# Fitting a Nanobody to a Loop and Helix Surface

A protein surface rich in alanine and glycine offers few large side chains to grip. A binder must fit closely against it and compensate for any polar groups that it shields from water. The target here, a transcriptional regulator or possibly one domain of it, posed this problem for a nanobody. All structures and outcomes were computed, not measured, so every verdict on binding is a prediction.

Target sequence: MAERASHRVAPEHTHPDDVPVQTALAALADPVRVTLVRELADSAEWTRSCGSFDVPVGKAALSHHFAVLRGAGLVEQRDEGPKRVNRLRREEFEARFPGLLDLVLRADRAH

Starting nanobody: EVQLVESGGGLVQPGGSLRLSCAASGFTISKNIMSWVRQAPGKGLEWIGEIDDRGNLYYNPSLKSLVTISRDNSKNTLYLQMNSLRAEDTATYYCTALVLPEGDPYSAGTYWGQGTTVTVSS

Computed backbone of the complex, before any changes:
């Protein structure tokens, strides 16, 4: 299984410690990405595959959004057989940017 | 400034056809991801389909037989052809763009047009 997994391109990630603040802000400035992050925050880690989110975008747009989230240190992905599953990097991101994620998620509750 | 302006909506009889247009300015549609989304009265947003930055088309399986997405890159315009329209296709139809940083790093992000309303009624 691990040898067969090298057949797939593993997702690239940026640790939050290496993320410029402008990158984090840009990643959270898109309503689709905020919805993805909120759904992950409301779910157990490693339980949501990329196709499970309730967003009005298709496969290509969704792939781009997850690439932005990985590059901003917000999301970690791993392959579990045919599925790619997701984890919100909440503790790491909060340590790097105290209060930012919570502010974004709370502000959106007004509607 | 990124702008998306939909047109072509109106009243159409059941069984009829309609072509919607989305004129884009401030970015190049062929280098970005373009989509159609609709919202029926009192309902949530429903993704119709997209054309990606490589020209690949993807459709909502429930709508695939009724719609065709195309673009005219020389006019920077996205199209939605709808056929065999039914009352349940009554909705506001939105053009959306995901502007990729490779295409325009200063304008990257998601943009929506104002929508055009299609009413399918006798």
């Amino acid at each position: 299984m691990a040898e067969r997994a090298s057949h797939r391109v593993a997702p690239e990630h940026t640790h939050p410690d290496d993320v410029p603040v402008q990158t984090a802000l840009a990643a959270l400035a898109d309503p689709v990405r905020v919805t993805l992050v909120r759904e992950l925050a409301d779910s157990a880690e490693w339980t949501r595959s990329c196709g499970s989110f309730d967003v009005p975008v298709g496969k290509a747009a969704l792939s781009h959004h997850f690439a932005v989230l990985r590059g901003a240190g917000l999301v970690e992905q791993r392959d579990e057989g045919p599925k790619r599953v997701n984890r919100l990097r909440r503790e790491e991101f909060e340590a790097r940017f105290p209060g930012l994620l919570d502010l974004v998620l709370r502000a959106d509750r007004a509607h | 400034e990124v702008q998306l302006v939909e047109s072509g909506g109106g009243l159409v009889q059941p069984g009829g056809s309609l072509r919607l247009s989305c004129a884009a300015s401030g970015f190049t549609i062929s280098k970005n991801i373009m989509s159609w989304v609709r919202q029926a009265p009192g309902k949530g947003l429903e993704w119709i389909g997209e054309i990606d930055d490589r020209g690949n088309l993807y459709y909502n399986p429930s709508l695939k037989s009724l719609v065709t997405i195309s673009r005219d890159n020389s006019k920077n315009t996205l199209y939605l052809q709808m056929n065999s329209l039914r009352a349940e296709d009554t909705a506001t139809y939105y053009c959306t763009a995901l502007v990729l940083p490779e295409g325009d790093p200063y304008s990257a992000g998601t943009y929506w047009g104002q929508g055009t309303t299609v009413t399918v009624s006798s």

Residues are numbered sequentially along each chain, without an antibody numbering scheme. Each variant was compared with its parent, the best design up to that point.

## CDR1, CDR2 and the target's Lys59 to Ala61 segment

The first variant carried Y58D in CDR2, replacing a tyrosine that grazed target Ala60. It scored above the starting design and became the parent. Asp58 lay just within reach of target Lys59, and framework Val37 now rested against target Pro56. A smaller side chain may have let the nanobody settle more closely.

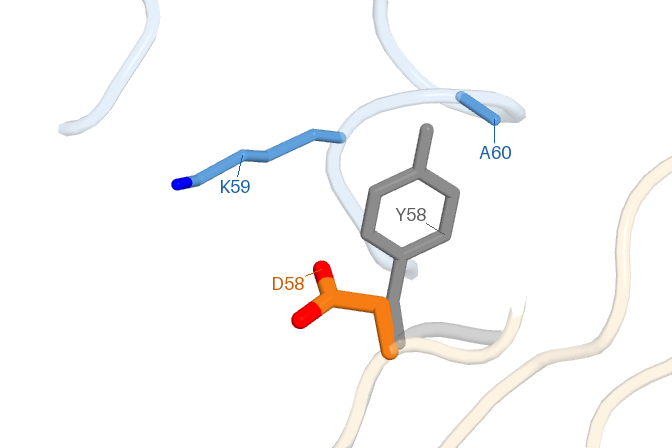
Y58D near target Lys59 and Ala60, with the old side chain gray, the new one orange and target residues blue. Each close-up shows one of several predicted models, with close polar atoms joined by dashes; some don't hold up in repeat predictions, and the text doesn't count them.

In CDR1, I33L altered a residue that nestled against target Ala60 and Ala61. This variant scored below the parent. Leucine reached the same alanines, so the contacts did not explain the loss, although its different branching may have fitted less well.

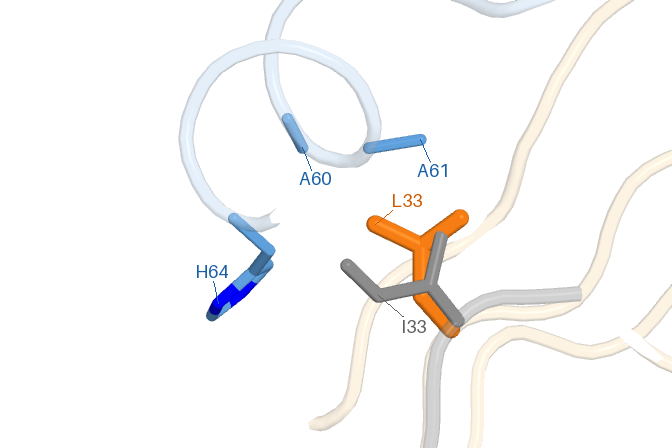
I33L beside target Ala60, Ala61 and His64.

The CDR2 edit D53T removed a charge from a position with no lasting target contact. The variant scored level with the parent and was set aside. Thr53 found no partner either, and a new hydrogen bond from binder Glu50 to the backbone of target Lys59 brought no evident benefit.

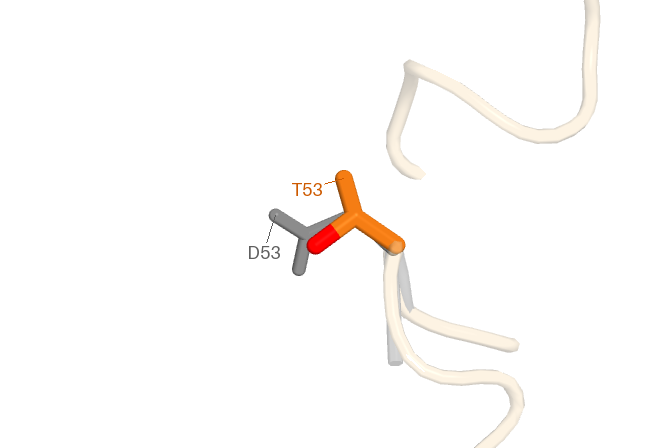
D53T, with no target residue near enough to be drawn.

## CDR3 and the region of target Asp30 and Arg33

A108G removed the methyl group from a CDR3 alanine whose backbone formed a hydrogen bond to target Arg33. The variant scored about the same as the parent, which was retained. Glycine preserved that bond, which required no side chain, and binder Glu50 again reached the backbone of target Lys59.

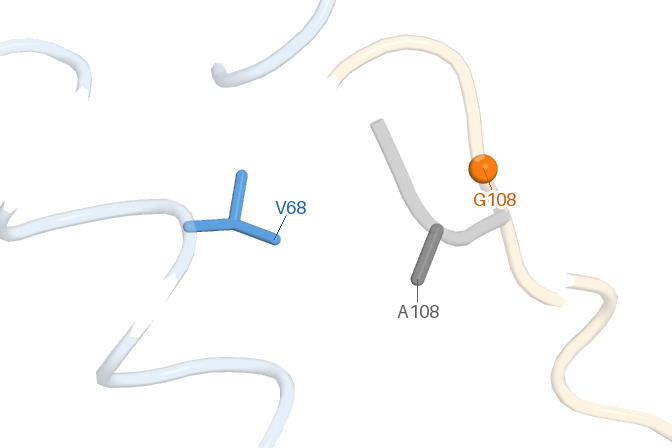
A108G near target Val68.

Nearby, P105V replaced a proline that had no steady contact with the target. The result scored below the parent. Valine made no steady contact either, leaving the loss unexplained at the interface. Proline restricts backbone rotation and may have helped to shape CDR3.

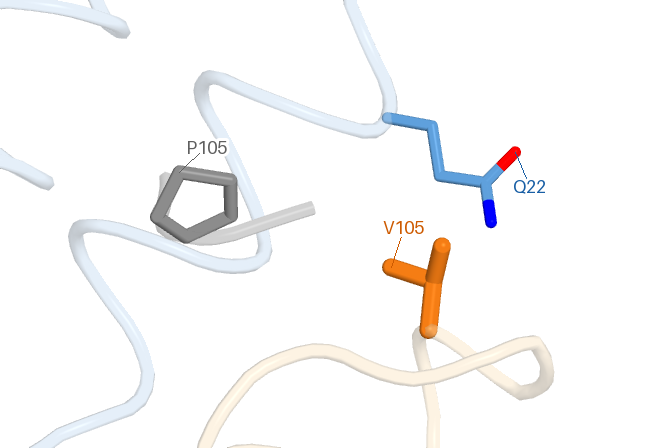
P105V near target Gln22, with the old binder laid onto the new pose.

The next variant combined Y106N and T110F. Binder Tyr106 lacked a regular partner, whereas Thr110 formed hydrogen bonds to target Asp30 through both backbone and side chain. The pair scored far below the parent, and no reliable bound arrangement emerged. Exchanging a bonded hydroxyl for a bulky ring was a plausible cause, but the two edits could not be separated.

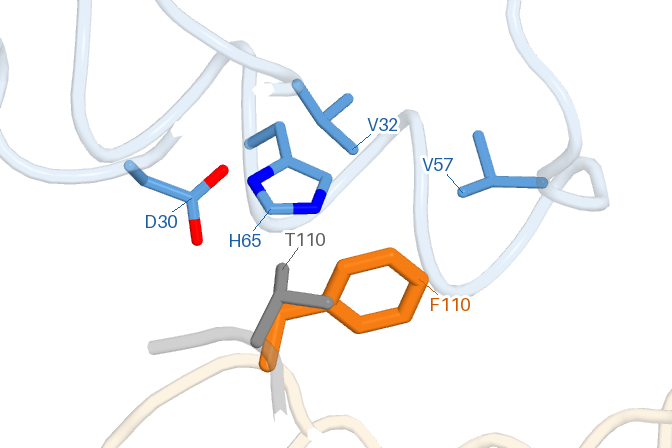
T110F among target Asp30, Val32, Val57 and His65.

## CDR2 and the target's Pro56 to Gly58 loop

D58G removed the binder side chain that brushed target Lys59. The variant scored on a par with the parent, and Asp58 stayed. The new glycine had no stable contact, while binder Glu50 gained the backbone bond to target Lys59. Since glycine served about as well as aspartate, the earlier gain probably owed more to losing tyrosine than to adding charge.

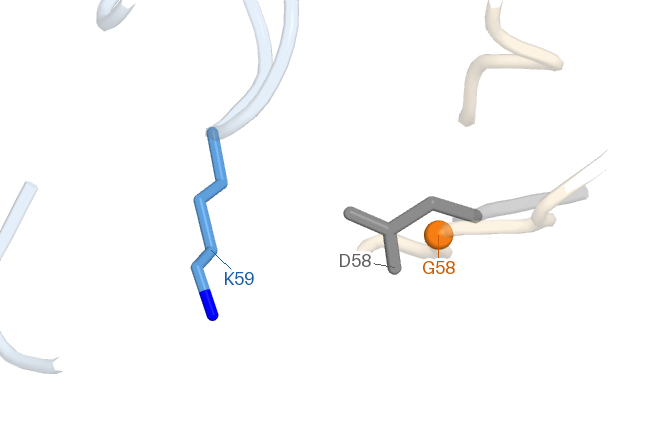
D58G beside target Lys59.

E50Q turned a carboxylate into an amide. In the parent, Glu50 lay against target Gly58 and Ala60 and formed a hydrogen bond to the Ala60 backbone. The variant scored below the parent. Gln50 still touched target Gly58 and bonded to its backbone, but lost Ala60. Backbone NH groups at the start of a helix often favor a negative partner, which may explain why a neutral group of similar size did not suffice.

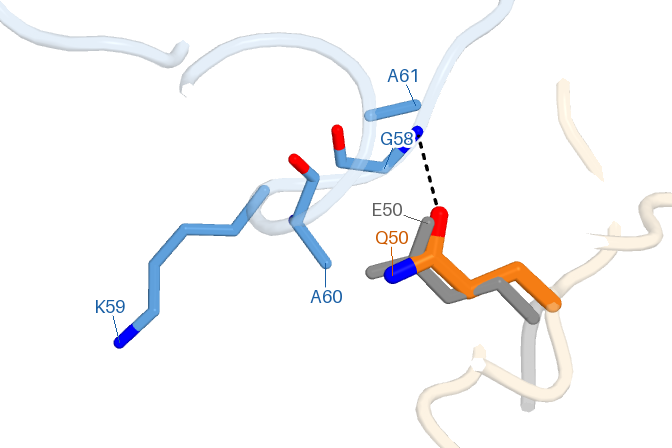
E50Q beside target Gly58, Lys59, Ala60 and Ala61.

E50W changed the same glutamate, together with L100T at a CDR3 leucine that leaned on target His64. This combination scored far below the parent and could not be placed on the target with confidence. Tryptophan may have crowded the backbone site, and threonine offered less nonpolar surface, but neither edit was tested alone.

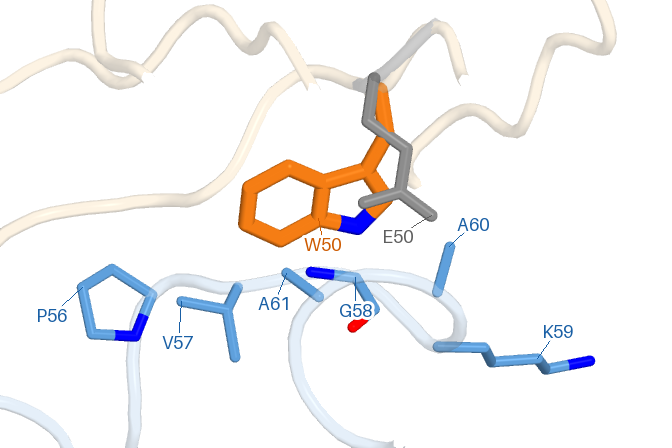
E50W near target Pro56 through Ala61, with the variant laid onto the earlier design's pose.

## Binder positions along the target's Lys59 to Gly71 helix

A108Y placed an aromatic ring at the CDR3 position whose backbone bonded to target Arg33. The variant scored much like the parent and was not kept. Tyr108 preserved the bond and lay against target His64 and Val68, while binder Tyr106 met target Gln22. Additional contacts therefore did not guarantee stronger predicted binding.

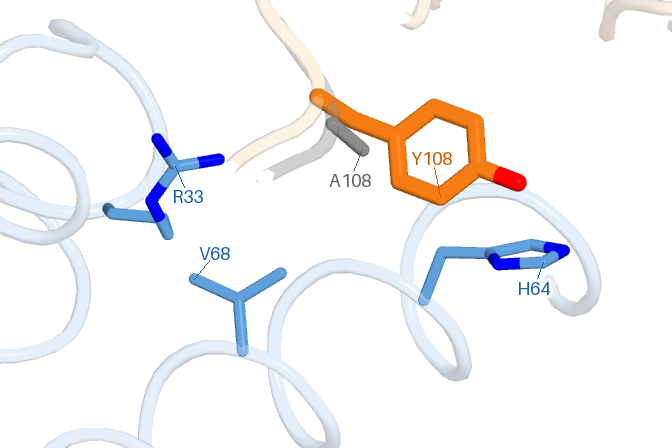
A108Y among target Arg33, His64 and Val68.

D58R reversed the charge of the binder aspartate that skimmed target Lys59. It scored far below the parent, with no dependable model of the complex. Aspartate and glycine had both been accommodated here, so arginine's bulk, its repulsion of the lysine, or both were likely responsible.

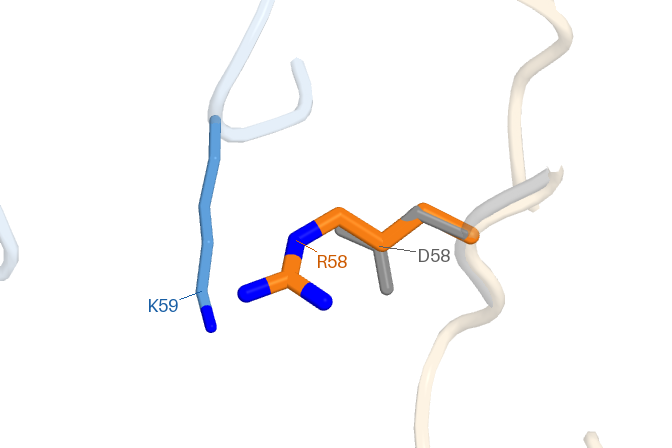
D58R near target Lys59, with the variant laid onto the earlier design's pose.

With E50H, an imidazole ring replaced the carboxylate that faced target Gly58 and Ala60. The variant scored far below the parent, and its position on the target was uncertain. Histidine can form hydrogen bonds, but it presumably could not reproduce glutamate's geometry and charge.

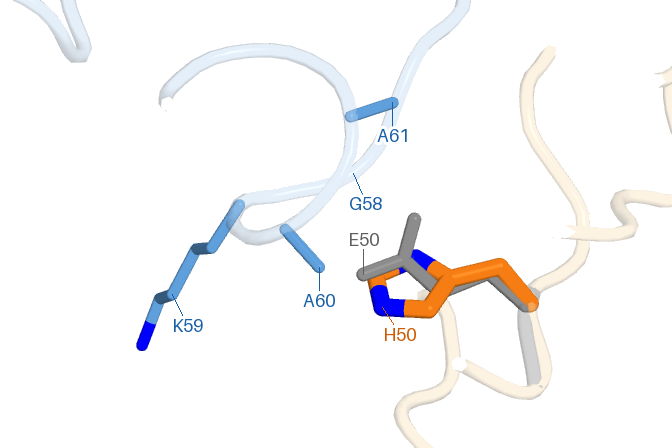
E50H near target Gly58 through Ala61, with the variant laid onto the earlier design's pose.

Y106L put a branched aliphatic side chain in place of a CDR3 tyrosine that had no persistent contact. This variant scored above the parent and succeeded it. Leu106 settled against target Thr23, Val68 and Gly71, and binder Glu50 gained the backbone bond to target Lys59. The compact, nonpolar leucine probably fitted among these small helical residues better than the longer tyrosine.

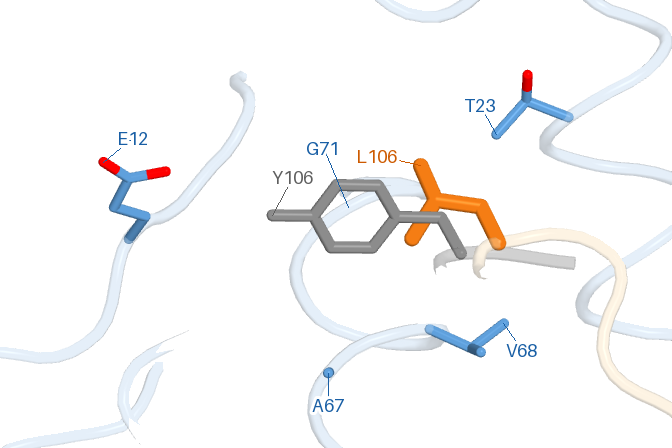
Y106L among target Glu12, Thr23, Ala67, Val68 and Gly71.

E50L and A108Q were then made together. In the new parent, Glu50 bonded to the backbone of target Lys59, Ala60 and Ala61, and the backbone of binder Ala108 still engaged target Arg33. The pair scored far below the parent and yielded no trustworthy complex. Leucine's side chain cannot form hydrogen bonds, and position 108 had tolerated both glycine and tyrosine. E50L was thus the likelier cause, though it was not isolated.

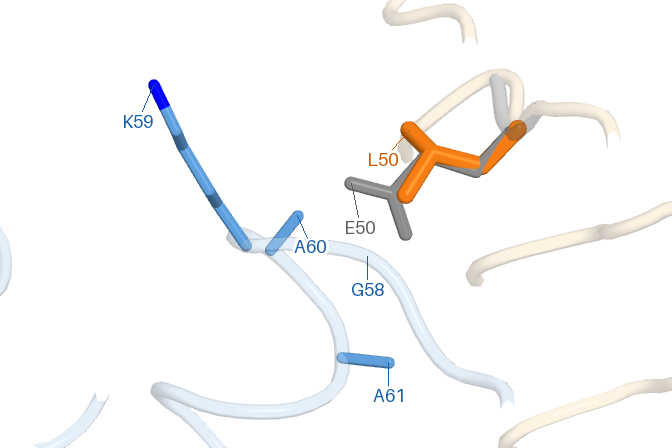
E50L near target Gly58 through Ala61, with the variant laid onto the earlier design's pose.

## CDR3 across the target's helices

D53T returned alongside G109M. Binder Asp53 had no steady partner, and Gly109 only brushed target Asp30. The variant scored above the parent, and both edits were carried forward. Thr53 still lacked a contact, whereas Met109 spread over target Ala29 and Asp30. This packing, with the earlier neutral result for D53T, suggested a role for methionine, but only the pair was tested on this parent.

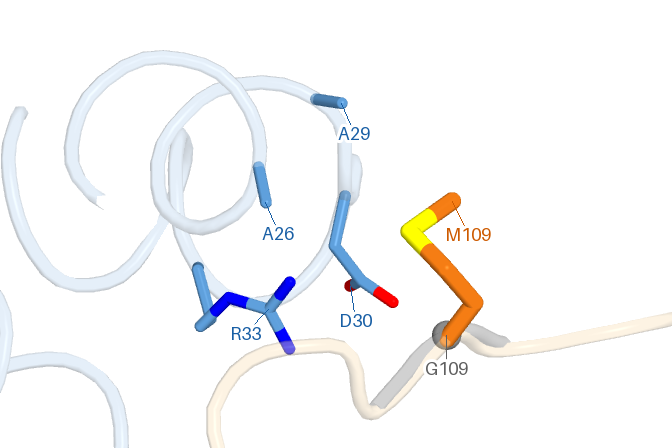
G109M beside target Ala26, Ala29, Asp30 and Arg33.

Another variant joined P105R with L106Y. Binder Pro105 now grazed target Val68, while Leu106 covered target Thr23, Val68 and Gly71. Together the edits scored below the parent. Arg105 made only glancing contact with target Glu12, Ala67 and Val68, and Tyr106 kept Thr23 and Gly71 but lost Val68. Either edit could have contributed, since earlier single edits had favored both proline and leucine.

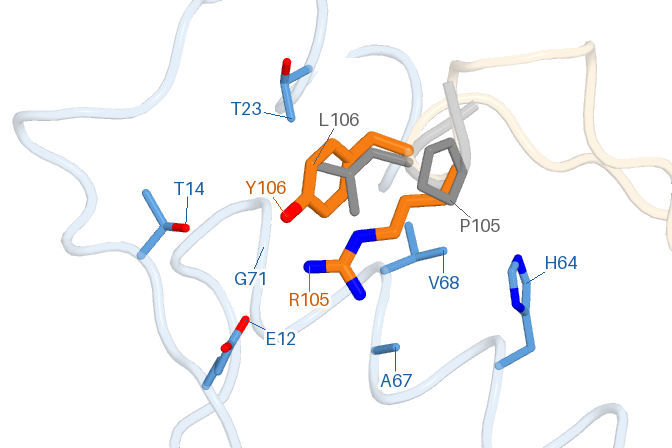
P105R and L106Y, with target residues including Glu12, Thr23, Ala67, Val68 and Gly71.

## The whole interface

The best design carried D53T, Y58D, Y106L and G109M. It scored far above the starting design, and its interface was predicted with confidence.

Final nanobody: EVQLVESGGGLVQPGGSLRLSCAASGFTISKNIMSWVRQAPGKGLEWIGEIDTRGNLDYNPSLKSLVTISRDNSKNTLYLQMNSLRAEDTATYYCTALVLPEGDPLSAMTYWGQGTTVTVSS

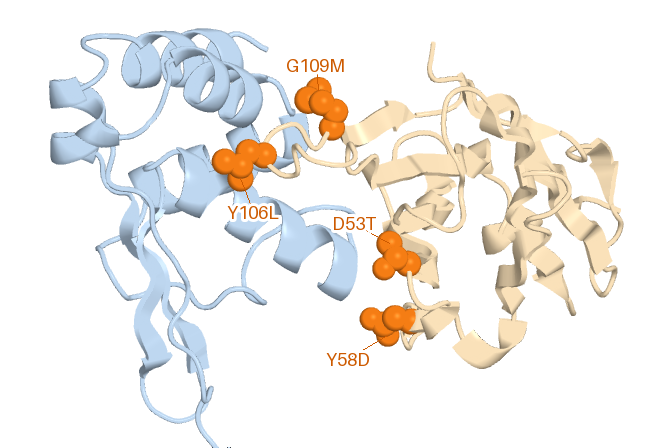
The final complex, with the target pale blue, the binder pale orange and side chains that differ from the start as orange spheres.

The predictions favored a binder with polar anchors surrounded by nonpolar packing. Binder Glu50 held the backbone of target Lys59 to Ala61, Thr110 bonded to target Asp30, and the backbone at position 108, where side chains of very different sizes were tolerated, met target Arg33.

Framework Val37, Leu45 and Trp47 gathered around target Pro56, while binder Ile33, Leu98 and Leu100 covered the helical face from target Ala60 to His65. In CDR3, the predictions preferred proline at 105 and leucine at 106, and the best design laid Met109 against target Ala29 and Asp30. Binder position 58 did best with a small residue.

The changes to avoid were replacing Glu50, even with glutamine, exchanging Ile33 for leucine, removing Pro105, and placing tyrosine or especially arginine at position 58, beside the target's Lys59.